Designing a nanobody against 5'-nucleotidase

Our target is a 5'-nucleotidase from Microbacteriaceae, with this sequence: MTRILVDLDDTIADWSSRYDSALNRTQGAENIPRSHQHESFDLTTGRTPAEKKIIHAIMAEHSFYAELQPITGAIRALQEMVMDGHEVFLVTSPWVSNPTCASDKLRWVEDHLGTEWSRRTIITSDKTMIRGDVLFDDKGEITGIATPTWTQILVSQPHNRHTEGLVRLRGWFNWREAVMEALK

Here is the starting nanobody, numbered sequentially rather than by an antibody scheme: QVQLQQSGGGLVQAGGSLRLSCAASGRMDGRYSFGWFRQAPGKEREFVGGIQVRSGLLTYADSVRGRFTISRDDAKATVYLQMNSLKPEDTAVYYCATRDRDSESDTSESKFIWGQGTQVTVSS

Here is the predicted structure of the unmutated complex.
């Protein structure tokens, strides 16, 4: 039995596709990198003030986080984790400048997974304080005030393609193998 | 080896309800999870929903969420599937399955143990 922690954005909820779609509909966003072009987790490095304003406006849209589509295979993987006897929690960090971000994330969980999963969702700005064995997360460097109890499995995304030293998940079909490797 | 005895099922009109039962031959707390699966003629078996014994966590397939409810009776080591608002596309053989804790195994692999199946037929 293993406690598995799972991130939302770009781990089970397709933040990047929603963001790219918003950029494609936005005048003045033509030179803002789309998600496949990202080199780092930070969205604003190298952007003009006008471009930063566009990026922040998209991220501040009401319902942005509630409207994300599930990543292929993610919901099935969560169900398989439960059936395999793992203790599963969702662990996510809201963008505090978006006043509805946290509530929209909980709405997303309820809409796609059900109320039972909403009660197993942890909202925190510091994932190092959350005890677990494994963390699925796309962020290449997770910091906080504690020494993590968990081993991270890096969920592959363009922005983290250069991150080394972590077991990678390249698709949810292989989540069992990733957990086995991470816990060696 | 634990055995699963299924009961319930049968023929019902669309919009109707049925409750399926799945009784385990051993204690409830000897199991990781119980699941319900179904297989329609000519189709692959699909997950319907499940319950994790220790945590009580419930999860359901999208096609049944809101209509089907899983519950349990620990004293009887029995898991139930309450099926409401049934549709003709719910017609299938329904299987319960359990994942045992195998404390004597040196492998990390566990297998599902399956019930015998019960037919549910929803007429239009």
């Amino acid at each position: 039995m293993t406690r598995i922690l799972v991130d939302l954005d770009d781990t089970i909820a397709d933040w990047s596709s929603r963001y790219d779609s918003a950029l494609n509909r936005t005048q003045g966003a033509e030179n803002i990198p789309r998600s496949h072009q990202h080199e780092s987790f930070d969205l604003t490095t190298g952007r003009t003030p006008a471009e930063k304003k566009i990026i922040h406006a998209i991220m501040a849209e009401h319902s942005f986080y509630a409207e994300l589509q599930p990543i292929t295979g993610a919901i099935r993987a969560l169900q398989e984790m439960v059936m395999d006897g793992h203790e599963v929690f969702l662990v996510t960090s809201p963008w505090v400048s978006n006043p509805t971000c946290a509530s929209d994330k909980l709405r997303w969980v309820e809409d796609h997974l059900g109320t039972e999963w909403s009660r197993r969702t942890i909202i925190t700005s510091d994932k190092t304080m959350i005890r677990g064995d494994v963390l699925f997360d796309d962020k290449g460097e997770i910091t906080g005030i504690a020494t993590p109890t968990w081993t991270q499995i890096l969920v592959s995304q363009p922005h983290n393609r250069h991150t080394e030293g972590l077991v990678r998940l390249r698709g949810w079909f292989n989540w069992r193998e990733a957990v086995m490797e991470a816990l060696k | 080896q634990v055995q699963l005895q299924q009961s319930g099922g049968g023929l019902v009109q669309a919009g109707g309800s049925l409750r399926l039962s799945c009784a385990a031959s051993g204690r409830m707390d000897g199991r990781y999870s119980f699941g319900w699966f179904r297989q329609a003629p000519g189709k692959e078996r699909e997950f319907v929903g499940g319950i994790q014994v220790r945590s009580g966590l419930l999860t359901y397939a999208d096609s049944v969420r809101g209509r089907f409810t899983i519950s349990r009776d620990d004293a009887k080591a029995t898991v139930y599937l309450q099926m409401n608002s049934l549709k003709p596309e719910d017609t299938a053989v329904y299987y319960c399955a359990t994942r045992d804790r195998d404390s004597e195994s040196d492998t990390s692999e566990s297998k599902f143990i399956w019930g015998q199946g019960t037919q549910v037929t929803v007429s239009s």

Every structure and change in binding we discuss is computed, not measured.

In round one we make two changes to the binder, glutamine 52 to serine and serine 110 to proline, and the predicted outcome is an improvement. In CDR2, Gln52 hydrogen-bonds to the backbone of target Val82 and His86, whereas serine only grazes that stretch. In CDR3, Ser110 has no lasting partner, but proline rests against target Arg176, and binder Thr107 picks up target Met180. Proline may steady the loop, though we cannot divide the credit. Both mutations go into the current lead.

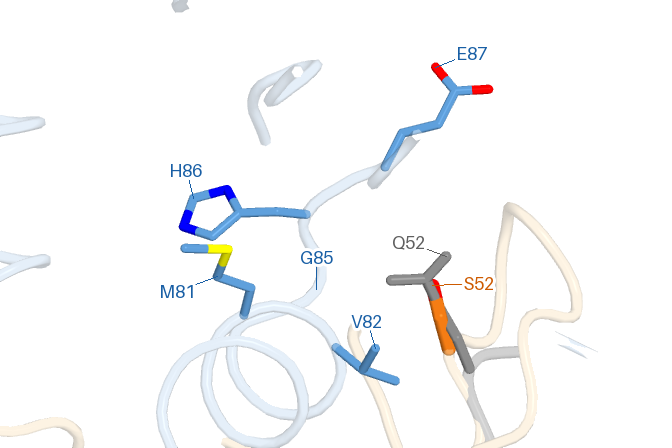
Glutamine 52 to serine near target Val82, Gly85 and His86, with the old side chain gray, the new one orange and target residues blue. The close-ups each come from a single predicted structure, whose polar contacts are dashed; a bond that most other predictions lack is treated as absent in the text.

So, round two, leucine 58 to threonine versus the current lead: they are predicted to bind about the same. This CDR2 leucine lies against target Glu116, while threonine merely brushes Glu116 and Trp117. Binder Arg65 also gains a contact with target His112. Leucine's packing seems dispensable, but we keep the lead as it is.

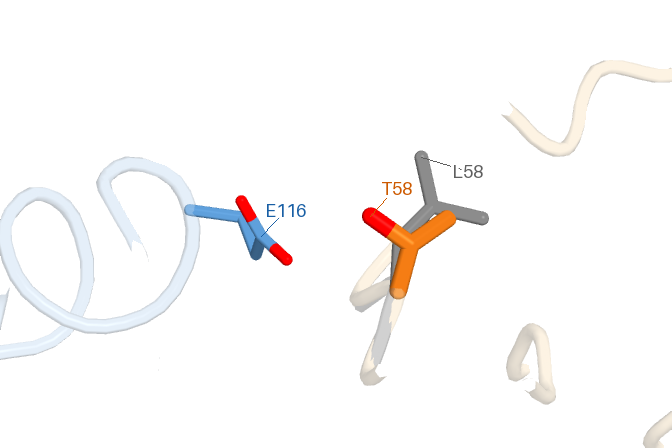
Leucine 58 to threonine beside target Glu116.

Round three evaluates phenylalanine 112 to tyrosine, and the computed call is neutral. Either ring at this CDR3 position sits against target Met83, and the added hydroxyl finds no new partner. Phenylalanine stays.

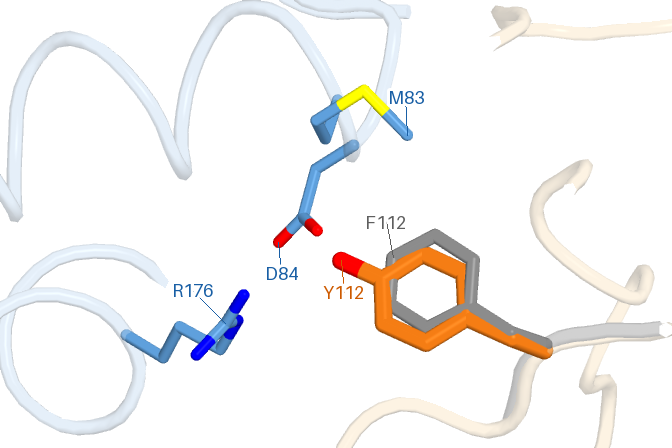
Phenylalanine 112 to tyrosine, with target Met83, Asp84 and Arg176.

In round four we change arginine 99 to leucine, and predicted binding improves. Arg99, in CDR3, touches target Met83 and Asp84 and forms a salt bridge with the aspartate. Leucine keeps only the packing against Asp84. Along the loop, binder Ser108 gains target Arg176 while binder Thr107 lets go of target Met180. Why would giving up a salt bridge help? Perhaps it never repays the cost of stripping water from a long, flexible, charged side chain and holding it still. Leu99 joins the current lead.

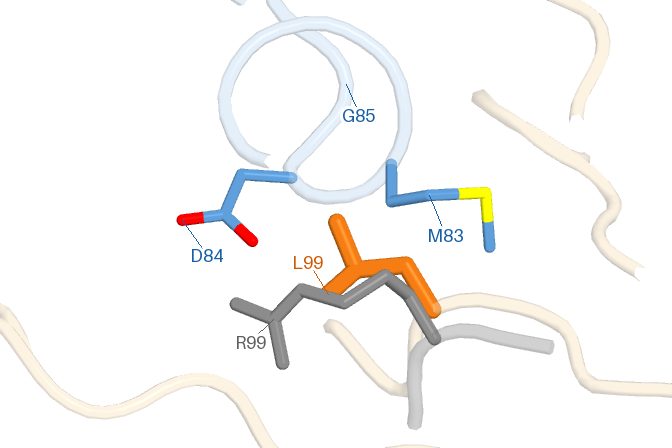
Arginine 99 to leucine, with target Met83, Asp84 and Gly85.

Round five sets serine 52 to glutamine plus threonine 59 to arginine against the current lead: the variant is predicted to bind far more weakly. It has no reliable bound arrangement, so we reason from the old contacts. Thr59, in CDR2, nestles among target Gln79, Val82 and Trp117 and hydrogen-bonds to the tryptophan. Arginine may be too long for that space. Since the starting design accommodates Gln52, I suspect Arg59, although it is not tested alone. We keep neither.

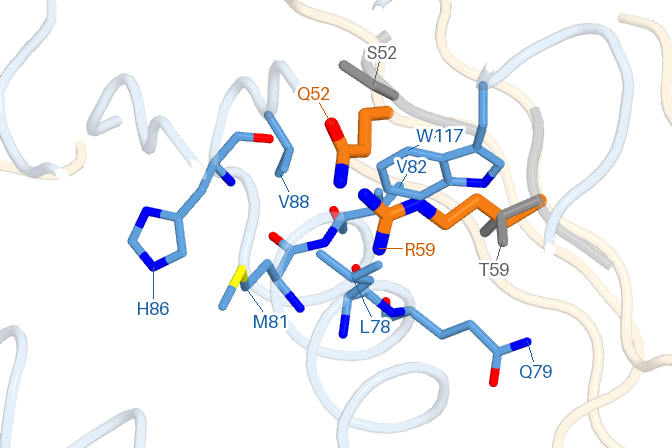
Threonine 59 to arginine and serine 52 to glutamine, overlaid on the earlier design's pose near target Gln79, Val82, His86 and Trp117.

Round six tests glycine 50 to lysine, and the prediction is strongly unfavorable. Gly50, in CDR2, lies just within reach of target Met83, and the lysine variant cannot be placed with confidence. Plausibly there is no room for a long, charged side chain beside that methionine. Glycine stays.

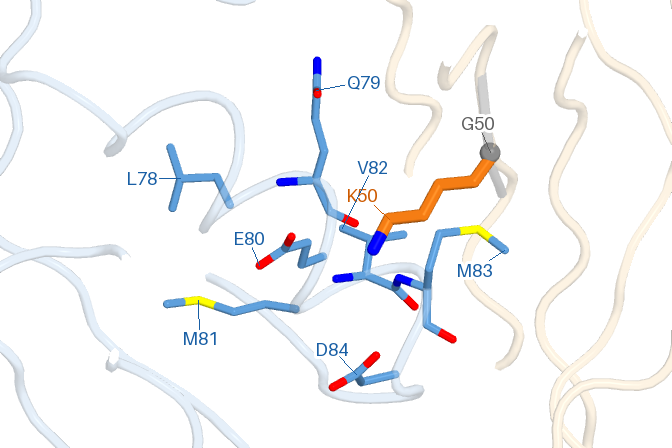
Glycine 50 to lysine, overlaid on the earlier design's pose near target Gln79, Val82 and Met83.

For round seven the change is proline 110 to arginine, and the predicted outcome is a decline. In the current lead, proline contacts target Asp84 and Arg176. Arginine makes a salt bridge to target Glu80, but it brings its positive charge close to Arg176, and binder Ser108 loses its contact with that residue. Repulsion and a looser loop could outweigh the new bridge. We retain proline.

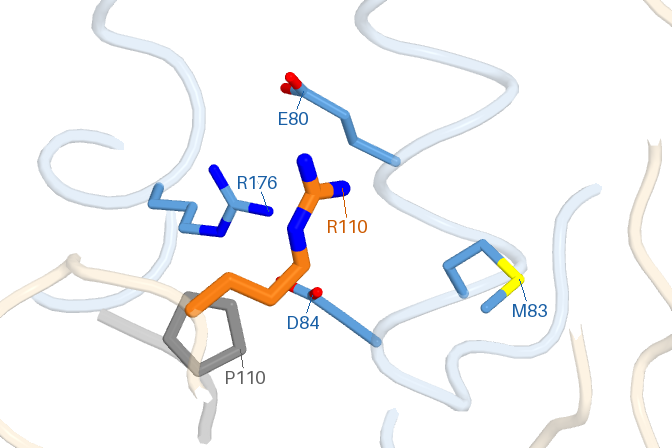
Proline 110 to arginine among target Glu80, Asp84 and Arg176.

Now round eight, tyrosine 32 to histidine with leucine 57 to serine, versus the current lead: we expect much weaker binding. No dependable complex emerges. Tyr32, in CDR1, only skims target Gly85, but Leu57, in CDR2, fits against target Val82, Glu116, Trp117 and Arg120. Losing that hydrophobic cover is the likelier cause, though the pair cannot prove it. Both are dropped.

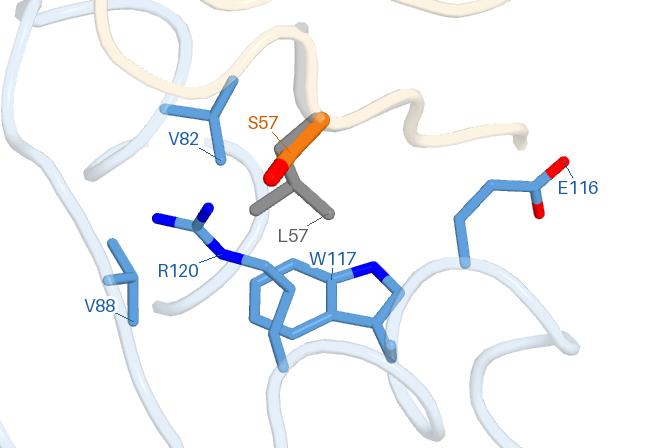
Leucine 57 to serine, overlaid on the earlier design's pose near target Val82, Glu116, Trp117 and Arg120.

Round nine evaluates serine 52 to threonine with leucine 58 to threonine, and the computed call is strongly unfavorable. Thr52 makes fuller contact with target Val82 than serine does, while Thr58 eases off target Glu116. Binder Ser33 and Ser55 even gain hydrogen bonds, to the target's Val82 backbone and Arg120 respectively. These contacts do not explain the loss. Thr58 alone is neutral in round two, which casts suspicion on Thr52 or the combination. The lead is unchanged.

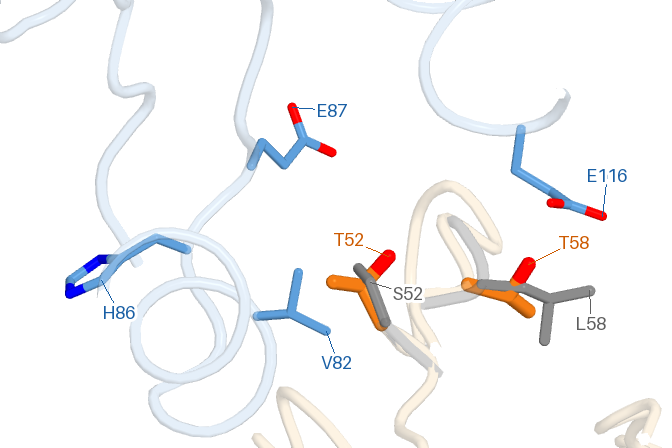
Leucine 58 to threonine and serine 52 to threonine, with target Val82, His86 and Glu116.

In round ten we change arginine 54 to histidine, and predicted binding declines steeply. Both side chains at this CDR2 position lie against target Met1, so the contacts offer no answer. Arginine's reach or charge may matter, with the acidic target Glu87 nearby. We keep arginine.

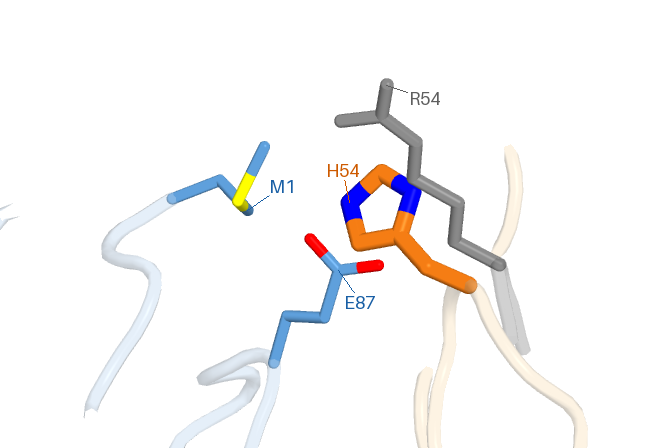
Arginine 54 to histidine, with target Met1 and Glu87.

Round eleven compares leucine 57 to methionine plus serine 108 to tyrosine with the current lead: modelled binding is about the same. Methionine keeps target Val82, Trp117 and Arg120 but loses Glu116. In CDR3, tyrosine keeps serine's contacts with target Arg176 and Glu177 and adds Met180. Position 57 appears to accept another hydrophobic side chain, though opposing effects could be cancelling. Neither is adopted.

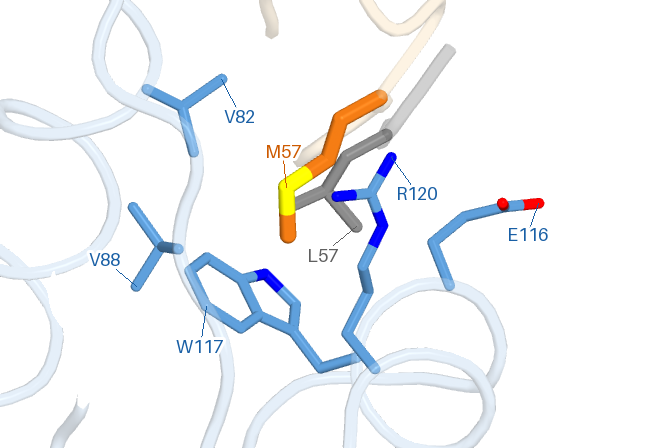
Leucine 57 to methionine among target Val82, Glu116, Trp117 and Arg120.

Round twelve tests phenylalanine 34 to leucine, and the prediction is unfavorable. Both versions of this CDR1 residue make only glancing contact with target Met83. However, binder Ser33 moves its hydrogen bond from the backbone of target Met83 to that of Val82, and binder Pro110 loses target Asp84. That suggests an indirect role, with the ring supporting the binding loops. Phenylalanine stays.

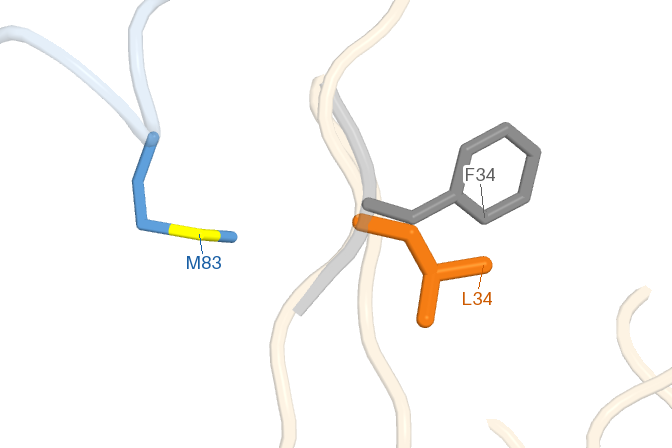
Phenylalanine 34 to leucine near target Met83.

Round thirteen brings leucine 58 to tryptophan and phenylalanine 112 to tyrosine, and the predicted outcome is a large decline. Tryptophan trades leucine's packing against target Glu116 for a light touch on Glu116 and Trp117. Tyr112 keeps target Met83 and hydrogen-bonds to Asp84, and binder Ser55 gains target Glu87 and Arg120. But binder Ser33 again switches from target Met83 to Val82, and the binder's framework residues Tyr60 and Arg65 lose hydrogen bonds to target Gln79 and Asp111 respectively. The added bulk may shift how the whole nanobody sits. We take neither mutation.

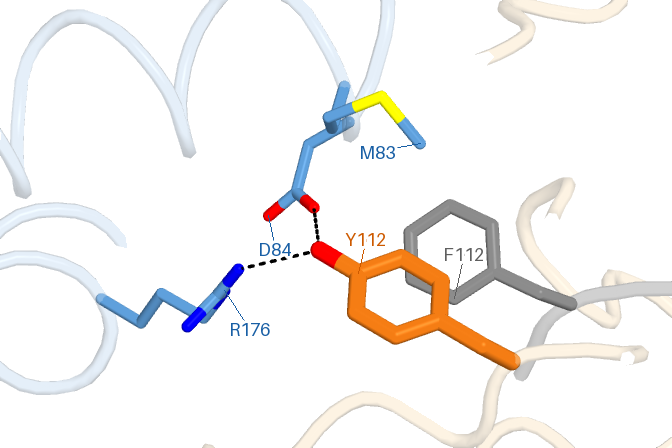
Phenylalanine 112 to tyrosine near target Met83, Asp84 and Arg176.

So, round fourteen, tyrosine 32 to leucine with leucine 58 to threonine, versus the current lead: the variant is predicted to bind tighter. Leu32 settles against target Gly85, which tyrosine hardly reaches, while Thr58 again loosens the contact with target Glu116. Glycine leaves its backbone exposed, and leucine may fit that surface better. Round two's neutral result points toward Leu32 as the source of the gain, though that test uses an earlier lead. Both mutations are carried forward.

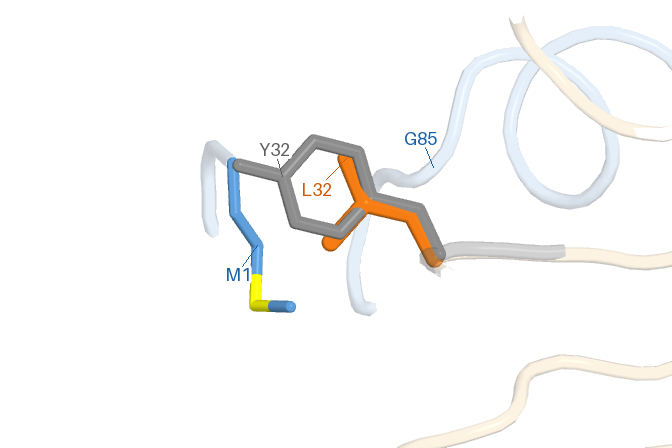
Tyrosine 32 to leucine, with target Met1 and Gly85.

Round fifteen evaluates serine 108 to glycine, and the computed call is neutral. Serine rests against target Arg176 and Glu177, whereas glycine just brushes Asp84, Arg176 and Met180. Serine's contacts seem to add little by themselves, and the lead stands.

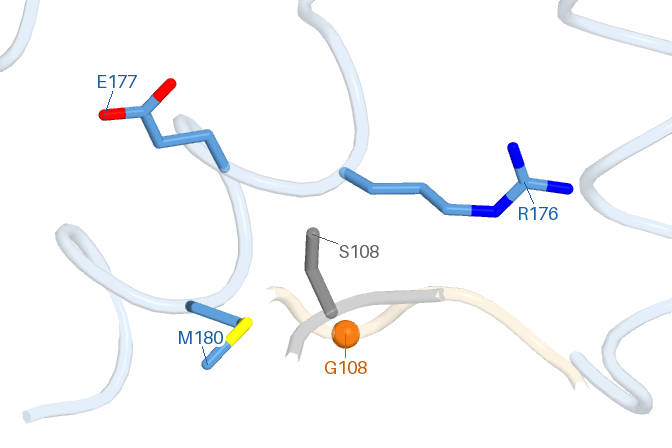
Serine 108 to glycine, with target Arg176, Glu177 and Met180.

In round sixteen we combine serine 108 to glycine with phenylalanine 112 to tyrosine, and predicted binding declines. Gly108 keeps only faint contact with target Arg176 and Met180, Tyr112 still meets target Met83, and binder Pro110 loses target Asp84. Each mutation is neutral alone, tyrosine on an earlier lead, so perhaps a more flexible CDR3 copes less well with the extra hydroxyl. We keep neither.

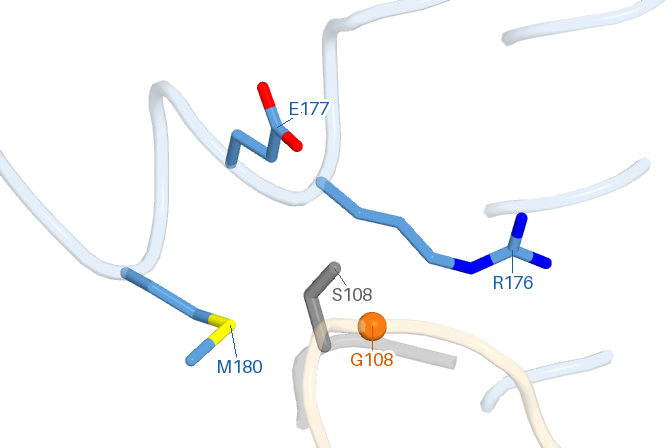
Serine 108 to glycine beside target Arg176, Glu177 and Met180.

The best design is therefore the one from round fourteen, carrying Leu32, Ser52, Thr58, Leu99 and Pro110. It is predicted to bind far better than the start, with a confidently modelled interface. Its sequence is: QVQLQQSGGGLVQAGGSLRLSCAASGRMDGRLSFGWFRQAPGKEREFVGGISVRSGLTTYADSVRGRFTISRDDAKATVYLQMNSLKPEDTAVYYCATLDRDSESDTSEPKFIWGQGTQVTVSS

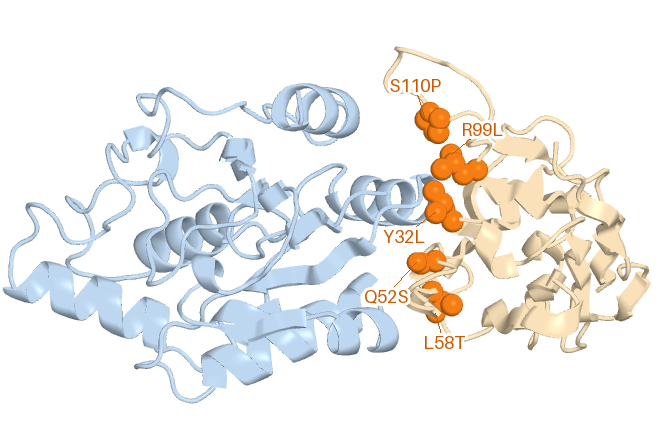
The whole final complex, with the target pale blue, the binder pale orange and side chains that differ from the start as orange spheres.

What does this target want from a binder? The predictions favor an aromatic surround for target Met83, supplied by binder Phe37, Phe47 and Phe112, with Ser33 bonding to that methionine's backbone. Around target Trp117, they favor a hydrophobic residue at binder position 57 and a compact, hydrogen-bonding threonine at 59, with the framework hydrogen bonds from Tyr60 and Arg65 intact. Along target Asp84, Gly85 and Arg176, they favor modest nonpolar side chains: the binder's Leu99, Leu32 and Pro110.

They also favor keeping the binder's Phe34, Gly50, Ser52 and Arg54, however modest their contacts look, while 58 accepts leucine or threonine and 108 is fairly permissive. They argue against long, positive side chains at 50, 99, 110 and probably 59, and, less certainly, against a small polar residue at 57, threonine at 52 or tryptophan at 58. And they caution us against trusting an extra salt bridge or hydrogen bond to help, or two neutral mutations to stay neutral together.